Engineer: The target is a bacterial carboxymuconolactone decarboxylase-like domain-containing protein: MDQDLFEKGLAQRKATLGAEYVEKNLAAADDFTRPFQETMTAWCWGFGWGDDVIDAKTRSMMNLAMIGALGKMTEWETHCRGAVTNGVSKEEIRAIIHVIGIYCGVPQALECFRVAKKVLAEADL

The starting antibody Fv is: VH: QVQLVQSGAEVKKPGSSVKVSCKASGGIARVDYISWVRQAPGQGLEYLGEVFLNTGNANYNKKFKGRVTITADKSTSTAYMELSSLRSEDTAVYYCARTLYKTKISTFGLAYWGQGTMVTVSS VL: DVVMTQSPLSLPVTLGQPASISCRSSQSPPYKYLRNSLNWFQQRPGQSPRRLIYKVSNRDSGVPDRFSGSGSGTDFTLKISRVEAEDVGVYYCMQSDPFTYTFGQGTKLEIK

Predicted structure:
Amino acid sequence: MDQDLFEKGLAQRKATLGAEYVEKNLAAADDFTRPFQETMTAWCWGFGWGDDVIDAKTRSMMNLAMIGALGKMTEWETHCRGAVTNGVSKEEIRAIIHVIGIYCGVPQALECFRVAKKVLAEADL
Amino acid sequence: QVQLVQSGAEVKKPGSSVKVSCKASGGIARVDYISWVRQAPGQGLEYLGEVFLNTGNANYNKKFKGRVTITADKSTSTAYMELSSLRSEDTAVYYCARTLYKTKISTFGLAYWGQGTMVTVSS
Amino acid sequence: DVVMTQSPLSLPVTLGQPASISCRSSQSPPYKYLRNSLNWFQQRPGQSPRRLIYKVSNRDSGVPDRFSGSGSGTDFTLKISRVEAEDVGVYYCMQSDPFTYTFGQGTKLEIK
Repeated sequence: MDQDLFEKGLAQRKATLGAEYVEKNLAAADDFTRPFQETMTAWCWGFGWGDDVIDAKTRSMMNLAMIGALGKMTEWETHCRGAVTNGVSKEEIRAIIHVIGIYCGVPQALECFRVAKKVLAEADL
Repeated sequence: QVQLVQSGAEVKKPGSSVKVSCKASGGIARVDYISWVRQAPGQGLEYLGEVFLNTGNANYNKKFKGRVTITADKSTSTAYMELSSLRSEDTAVYYCARTLYKTKISTFGLAYWGQGTMVTVSS
Repeated sequence: DVVMTQSPLSLPVTLGQPASISCRSSQSPPYKYLRNSLNWFQQRPGQSPRRLIYKVSNRDSGVPDRFSGSGSGTDFTLKISRVEAEDVGVYYCMQSDPFTYTFGQGTKLEIK
């Protein structure tokens, strides 16, 4: 990991998830968690999200499916907001939740719908 | 070649608002943002905030929270800075600066600057 | 909040002589990958700022090699090995962090 990759990742993370959210997470980090925040920003957001082979919208759609499958609803909510920012439509979010339901079960899809309704209402969609 | 062209000078009354534009050339990169920096006459440089051209997400200097709004129009590659409730101490040249990722070369840290827009606040 | 302090604020120099400008940050960024995010800018009279140095010591394209940057932690230096007439202007350091950009007060370089 180097400074260029970290800086790229930090910019990509703020562009997708919003600067206020990212700044709060980075400010809350301490000596125990800061190394992971540094690595994740460079690796996930610099190496992963910074790669143009898969555009940002498609990457958000993939993330919603994977995080939904893992049942990590705090991160799902964050990435659902990021998906709206990256241009994923209400109808596309519904379709993704249907895929989660088919492969991961109805209870997981219901949780994703509950969170998606909140996020969409915040965005007036 | 990266160029930033700003809108023309403005004269405003106290309590009003001003909106300055900054048009970027050369298309929008995936990591691409416009920062706003002002300079009062005879004074130093002061960061106001920034906006990501691709997503419209903005970040603000806490000093200006609630008074500055920074937006982007992706279709025209243009960033806007609006400052409200103007005071005489807001008289300054307002610069936009651009940061974009290029392969192999880091441009992070306000590599490209516009020509500046003089905003005068007087009664 | 980070405060960037430049020294000196006014720097009269004889043509052909070296110049040195100091920049001190009130705190180092807690993220290791941002601790080298110190940049130097030149603003000639009547012009927009121009970046000279990024990441402490890297010259931007077209910047003469008589300009050099150094430092670490909270203490940074811009040096001009031989001052030329075109170097007149105000020099600013700037530290980047995840929250903001913070400029020093500026150093006015003049030919005496």

Where do they meet?

Analyst: Mostly on the target's N-terminal helices. The heavy chain, HC, covers Lys8, Ala11, Lys14 and Ala15 and reaches the loop around Asp52. The light chain, LC, meets Gln3, Asp4, Phe6, Glu7, Glu23 and Glu38. Binder residues carry HC or LC, unprefixed ones are the target's, and numbering is sequential along each chain. All structures and binding effects here are computed, not measured.

Engineer: LC Leu34, in CDR-L1, rests against Phe6. Can you tell me whether LC L34R improves or worsens predicted binding?

Analyst: Worsens it greatly. The variant cannot be placed reliably, so its contacts are unknown. A charged arginine is probably a poor replacement for leucine against an aromatic ring.

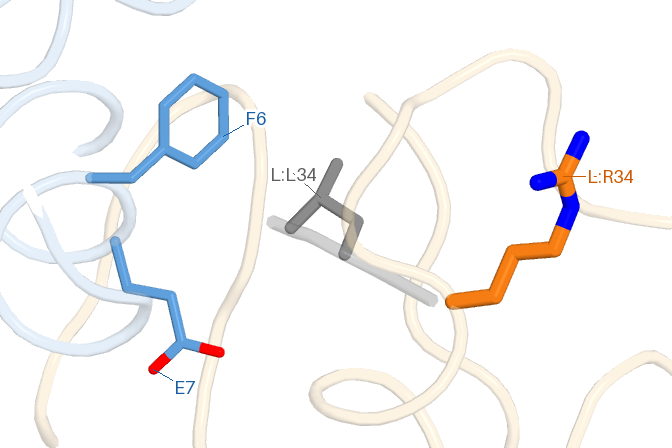
LC L34R laid onto the earlier pose, with the old side chain gray, the new one orange, and target Phe6 and Glu7 blue. The close-ups each come from a single predicted structure, whose polar contacts are dashed; the text goes by what most predictions agree on, which may be fewer bonds.

Engineer: HC Ala58, in CDR-H2, only grazes Ala19. What's the predicted effect of HC A58P?

Analyst: Neutral. Proline is just as peripheral, and its ring seems tolerated. The start remains the working design, against which variants are compared.

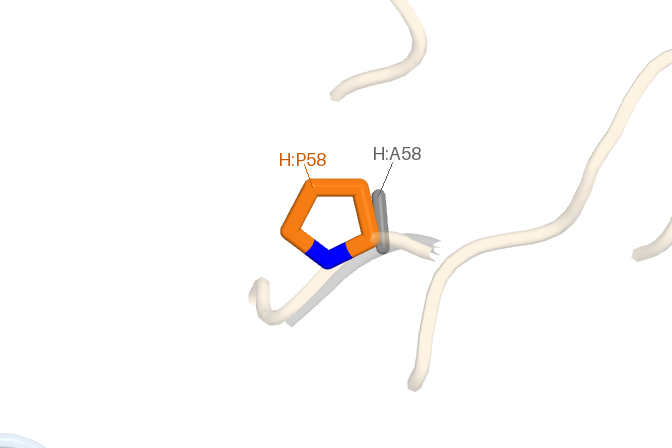
HC A58P, with no target residue near enough to draw.

Engineer: HC Phe52, in CDR-H2, lies over Ala11, Lys14 and Ala15. Is HC F52Y expected to be favourable or unfavourable?

Analyst: Neither; it looks neutral. Tyrosine keeps that packing and adds a hydrogen bond to Lys14, which may only repay the cost of taking its hydroxyl out of water. Phenylalanine stays.

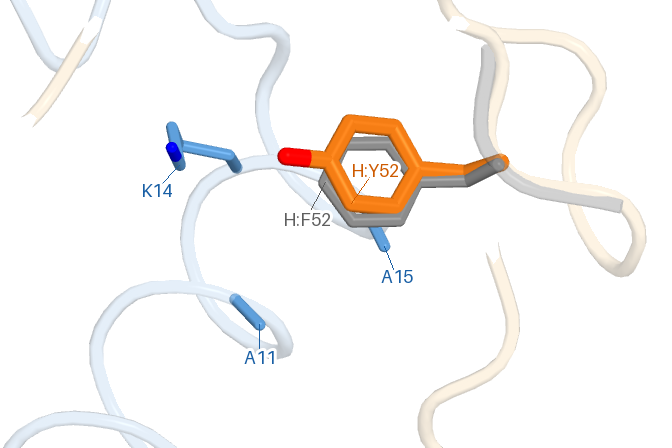
HC F52Y with target Ala11, Lys14 and Ala15.

Engineer: LC Phe99, in CDR-L3, leans on Glu23. Does LC F99P improve or worsen modelled binding?

Analyst: Worsens it sharply, and no dependable arrangement of the complex emerges. Proline removes the broad aromatic surface and may also distort the loop.

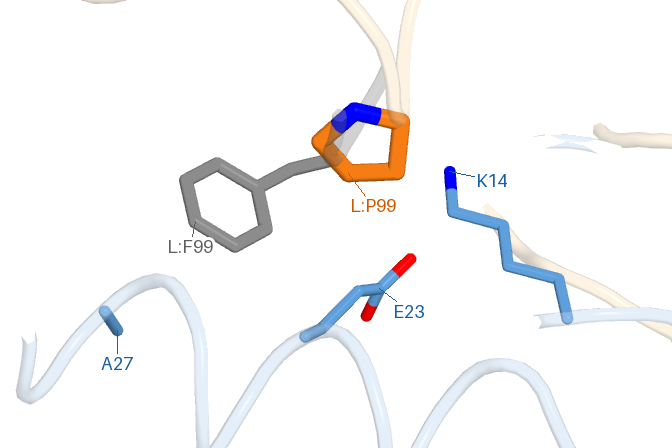
LC F99P with target Lys14, Glu23 and Ala27.

Engineer: For that same phenylalanine against Glu23, what's the computed effect of LC F99K?

Analyst: Strongly negative, again with uncertain placement. Lysine might seem a natural partner for glutamate, but both substitutions suggest that this position depends on the ring's packing, which an opposite charge does not replace.

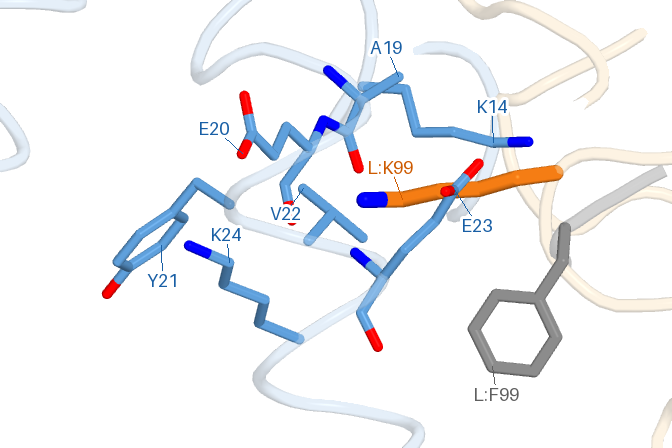
LC F99K laid onto the earlier pose, with target residues including Lys14, Glu23 and Lys24.

Engineer: LC Tyr33, in CDR-L1, contacts Met1, Asp2, Gln3, Phe6 and Glu38. State whether LC Y33N is favourable or unfavourable in the predictions.

Analyst: Unfavourable. The new contacts are too uncertain to describe, but asparagine is probably too small and polar to span the patch that tyrosine covers.

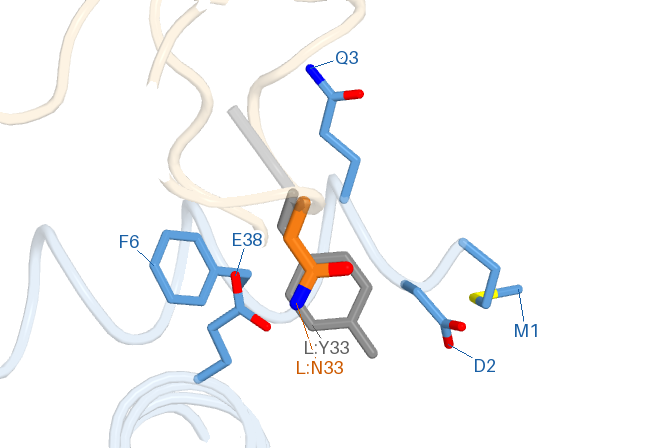
LC Y33N with target Met1, Asp2, Gln3, Phe6 and Glu38.

Engineer: On the other chain, HC Tyr33 in CDR-H1 just brushes Ala11. Does HC Y33I improve or worsen predicted binding?

Analyst: Improves it, and it enters the working design. Isoleucine also just brushes Ala11, while the salt bridge from HC Glu50 to Lys14 disappears. The contacts don't explain the gain.

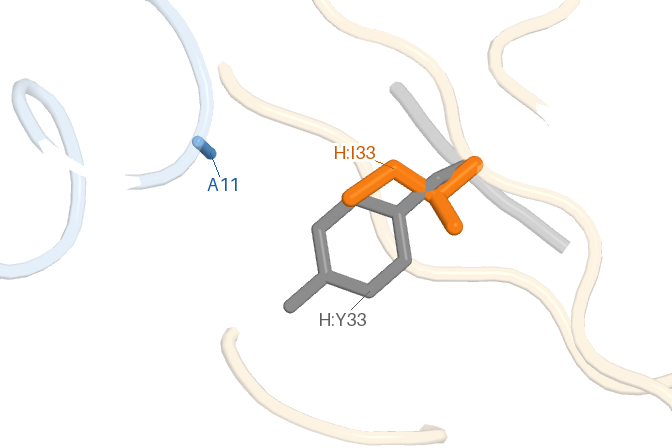
HC Y33I with target Ala11.

Engineer: LC Ser37, in CDR-L1, hydrogen-bonds to Gln3 and Glu7. What's the expected effect of LC S37N?

Analyst: Neutral. Asparagine keeps only the bond to Glu7, while elsewhere the backbone of HC Thr103 gains one to Lys8. Those changes may offset each other, and serine stays.

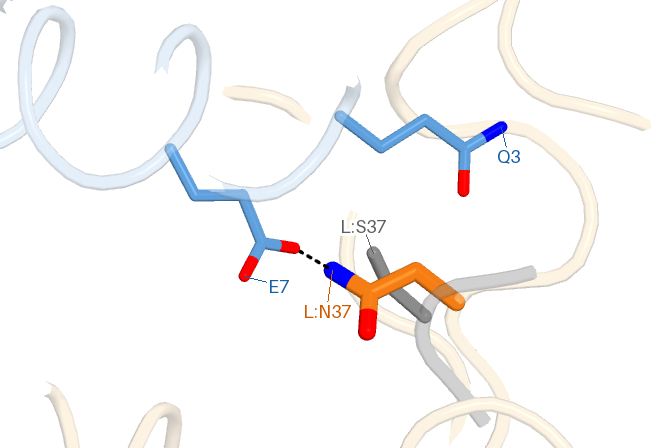
LC S37N with target Gln3 and Glu7.

Engineer: LC Lys55, in CDR-L2, sits against Gln3 and forms a salt bridge with Asp4. Is LC K55F favourable or unfavourable?

Analyst: Unfavourable, by prediction. Phenylalanine touches Gln3, Asp4 and Glu7 but cannot form the salt bridge. On this acidic stretch of helix, nonpolar packing appears to be worth less than a complementary charge.

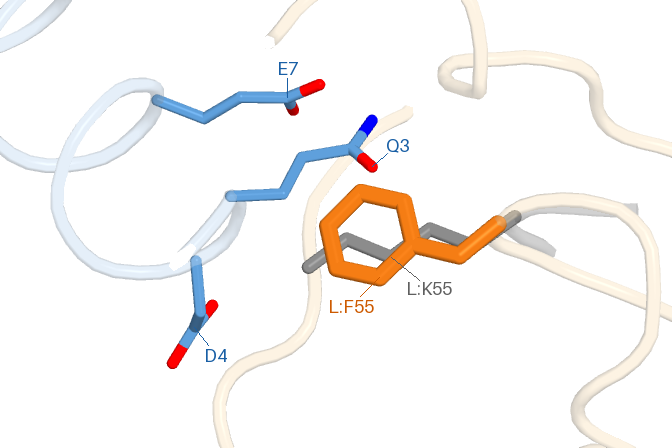
LC K55F with target Gln3, Asp4 and Glu7.

Engineer: Can you tell me whether LC K55D, replacing that same partner of Asp4, improves or worsens binding?

Analyst: It is predicted to worsen it. Aspartate hydrogen-bonds to Gln3, but loses the salt bridge and brings a negative charge close to Glu7. Both variants point to a preference for positive charge, so lysine stays.

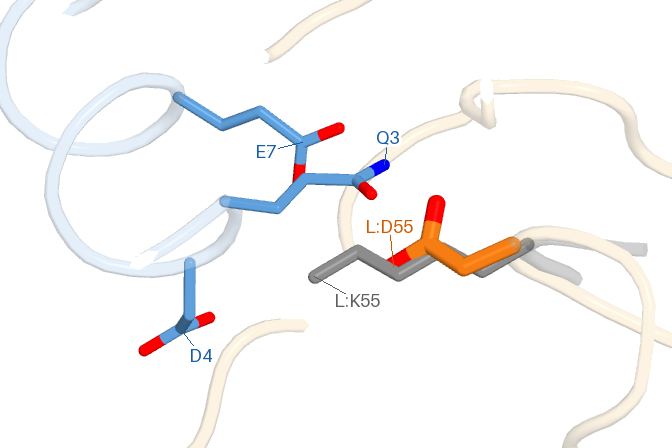
LC K55D with target Gln3, Asp4 and Glu7.

Engineer: HC Arg30, in CDR-H1, touches Gln12 and Asp55, hydrogen-bonds to the backbones of Trp49, Asp51 and Ile54, and forms a salt bridge with Asp52. It also lies near Arg59. What's the computed effect of HC R30S?

Analyst: Neutral. Serine replaces that whole network with a hydrogen bond to Asp52. Relief from repulsion by Arg59 may compensate, or the network may contribute less than its size suggests. The working design keeps arginine.

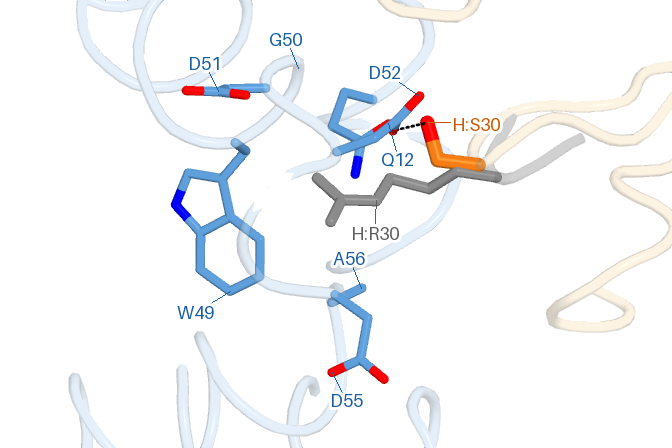
HC R30S with target residues including Gln12, Trp49, Asp51, Asp52 and Asp55.

Engineer: HC Phe52 still covers Ala11, Lys14 and Ala15. With HC Ile33 now present, is HC F52Y favourable or unfavourable?

Analyst: Unfavourable in this prediction. The packing persists, but the hydrogen bond to Lys14 seen earlier is absent, so the hydroxyl may shed water without compensation. A substitution that looks neutral in one background can be costly in another.

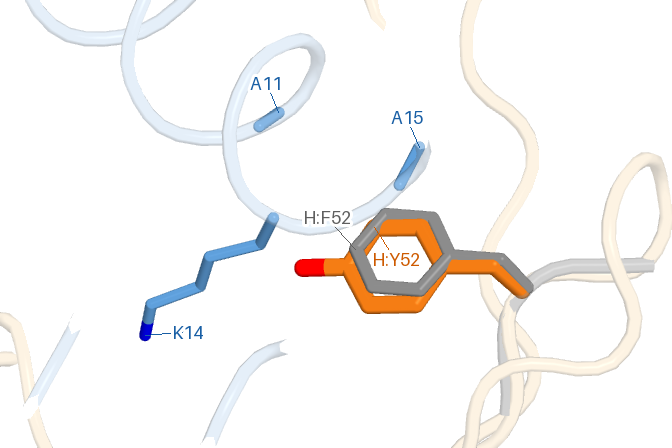
HC F52Y with target Ala11, Lys14 and Ala15.

Engineer: HC Val31, in CDR-H1, now meets Ala11 and Gln12. Does HC V31I improve or worsen modelled binding?

Analyst: Neither; it looks neutral. Isoleucine keeps Gln12 and loses Ala11. The extra carbon apparently finds no useful space to fill, and valine stays.

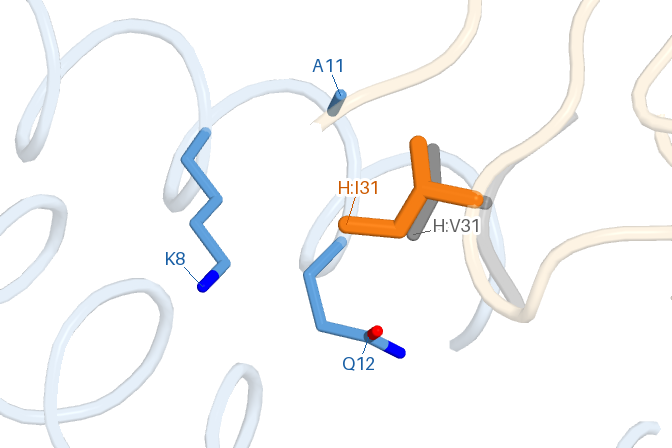
HC V31I with target Lys8, Ala11 and Gln12.

Engineer: HC Lys102, in CDR-H3, has no consistent contact with the target. What's the predicted effect of HC K102S?

Analyst: Positive, and it joins HC Y33I in the working design. The serine's backbone hydrogen-bonds to Lys8, and the backbone of HC Thr103 gains a bond to Asp52. Since both come from the main chain, a small, uncharged side chain may help by letting the loop settle against the target.

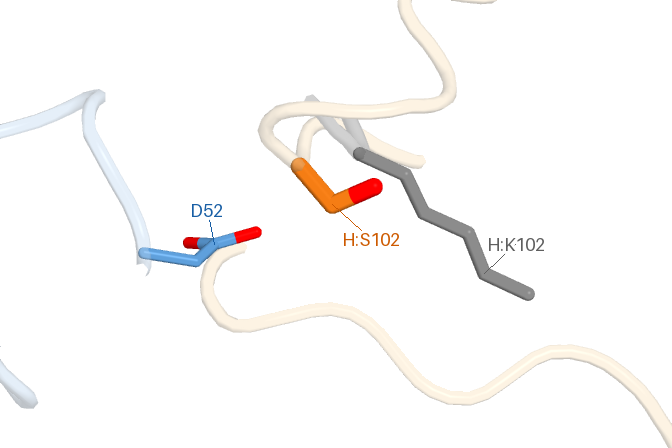
HC K102S with target Asp52.

Engineer: HC Ala58 still scarcely reaches Ala19. State whether HC A58T is favourable or unfavourable for predicted binding.

Analyst: Favourable, and it is carried forward. Threonine also scarcely reaches Ala19, while HC Asn59 loses a hydrogen bond to Glu23 and LC Phe99 loses contact with Ala27. Nothing in those contacts accounts for threonine helping where proline looks neutral.

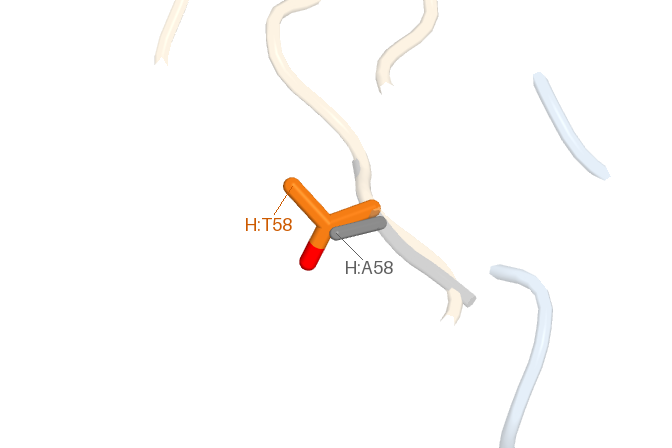
HC A58T, with no target residue near enough to draw.

Engineer: HC Thr55, in CDR-H2, hydrogen-bonds to the backbone of Ala15 and nestles against Ala15 and Thr85. Does HC T55D improve or worsen computed binding?

Analyst: Worsens it greatly. Aspartate keeps the packing but loses the hydrogen bond. Threonine's hydroxyl can donate to a backbone carbonyl and a carboxylate cannot, which is the likely reason. Elsewhere HC Asn59 regains its bond to Glu23, HC Tyr101 meets Glu7 and LC Lys32 rests against Glu38, but these do not make up the loss.

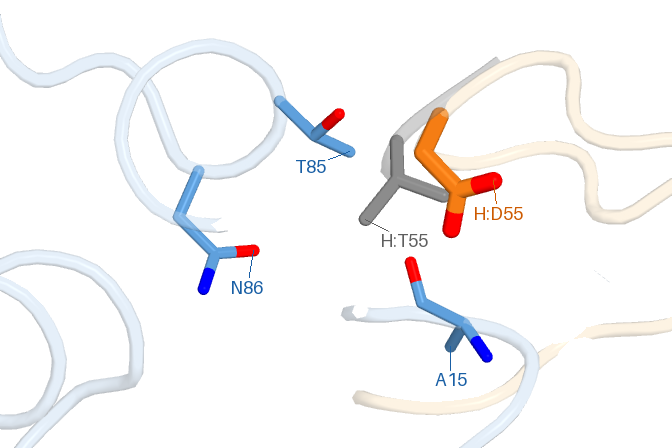
HC T55D with target Ala15, Thr85 and Asn86.

Engineer: HC Thr103, in CDR-H3, lies against Asp52, with hydrogen bonds involving both backbones and side chains. What's the expected effect of HC T103Q?

Analyst: Neutral. Glutamine keeps the bonds involving backbone, loses the one between side chains, and extends its packing to Asp51. That seems an even trade, and threonine stays.

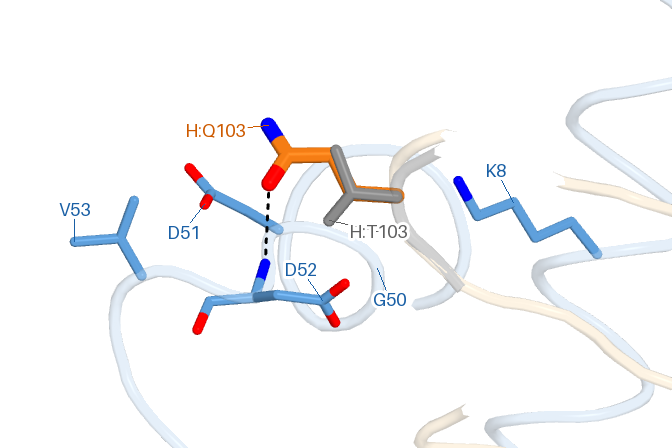
HC T103Q with target residues including Lys8, Asp51 and Asp52.

Engineer: Which design ranks best overall?

Analyst: The one carrying HC Y33I, HC K102S and HC A58T. Its predicted binding is far better than the start's, with moderate confidence in the modelled interface. Its sequence is: VH: QVQLVQSGAEVKKPGSSVKVSCKASGGIARVDIISWVRQAPGQGLEYLGEVFLNTGNTNYNKKFKGRVTITADKSTSTAYMELSSLRSEDTAVYYCARTLYSTKISTFGLAYWGQGTMVTVSS VL: DVVMTQSPLSLPVTLGQPASISCRSSQSPPYKYLRNSLNWFQQRPGQSPRRLIYKVSNRDSGVPDRFSGSGSGTDFTLKISRVEAEDVGVYYCMQSDPFTYTFGQGTKLEIK

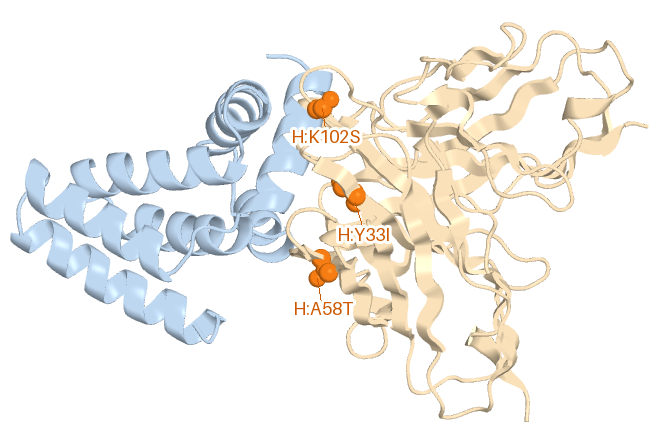
The whole final complex, with the target pale blue, the binder pale orange and side chains that differ from the start as orange spheres.

Engineer: What does this target want from a binder?

Analyst: The predictions favour nonpolar or aromatic packing from LC Leu34 on Phe6, LC Tyr33 across the N-terminus and LC Phe99 on Glu23. They also favour a positive charge at LC position 55 facing Asp4, and a hydrogen-bond donor at HC position 55 for the backbone of Ala15. Over Ala11, Lys14 and Ala15, HC Phe52 matches or beats tyrosine.

The predicted gains come from positions with little initial contact: HC Ile33, HC Thr58 and a small HC Ser102, which may let the CDR-H3 backbone reach Lys8 and Asp52. HC positions 30, 31 and 103 and LC position 37 tolerate the substitutions tried.

The predictions argue against arginine at LC position 34, giving up the rings of LC Tyr33 or LC Phe99, removing or reversing the charge of LC Lys55, and aspartate at HC position 55. Extra contacts alone are no assurance of better predicted binding.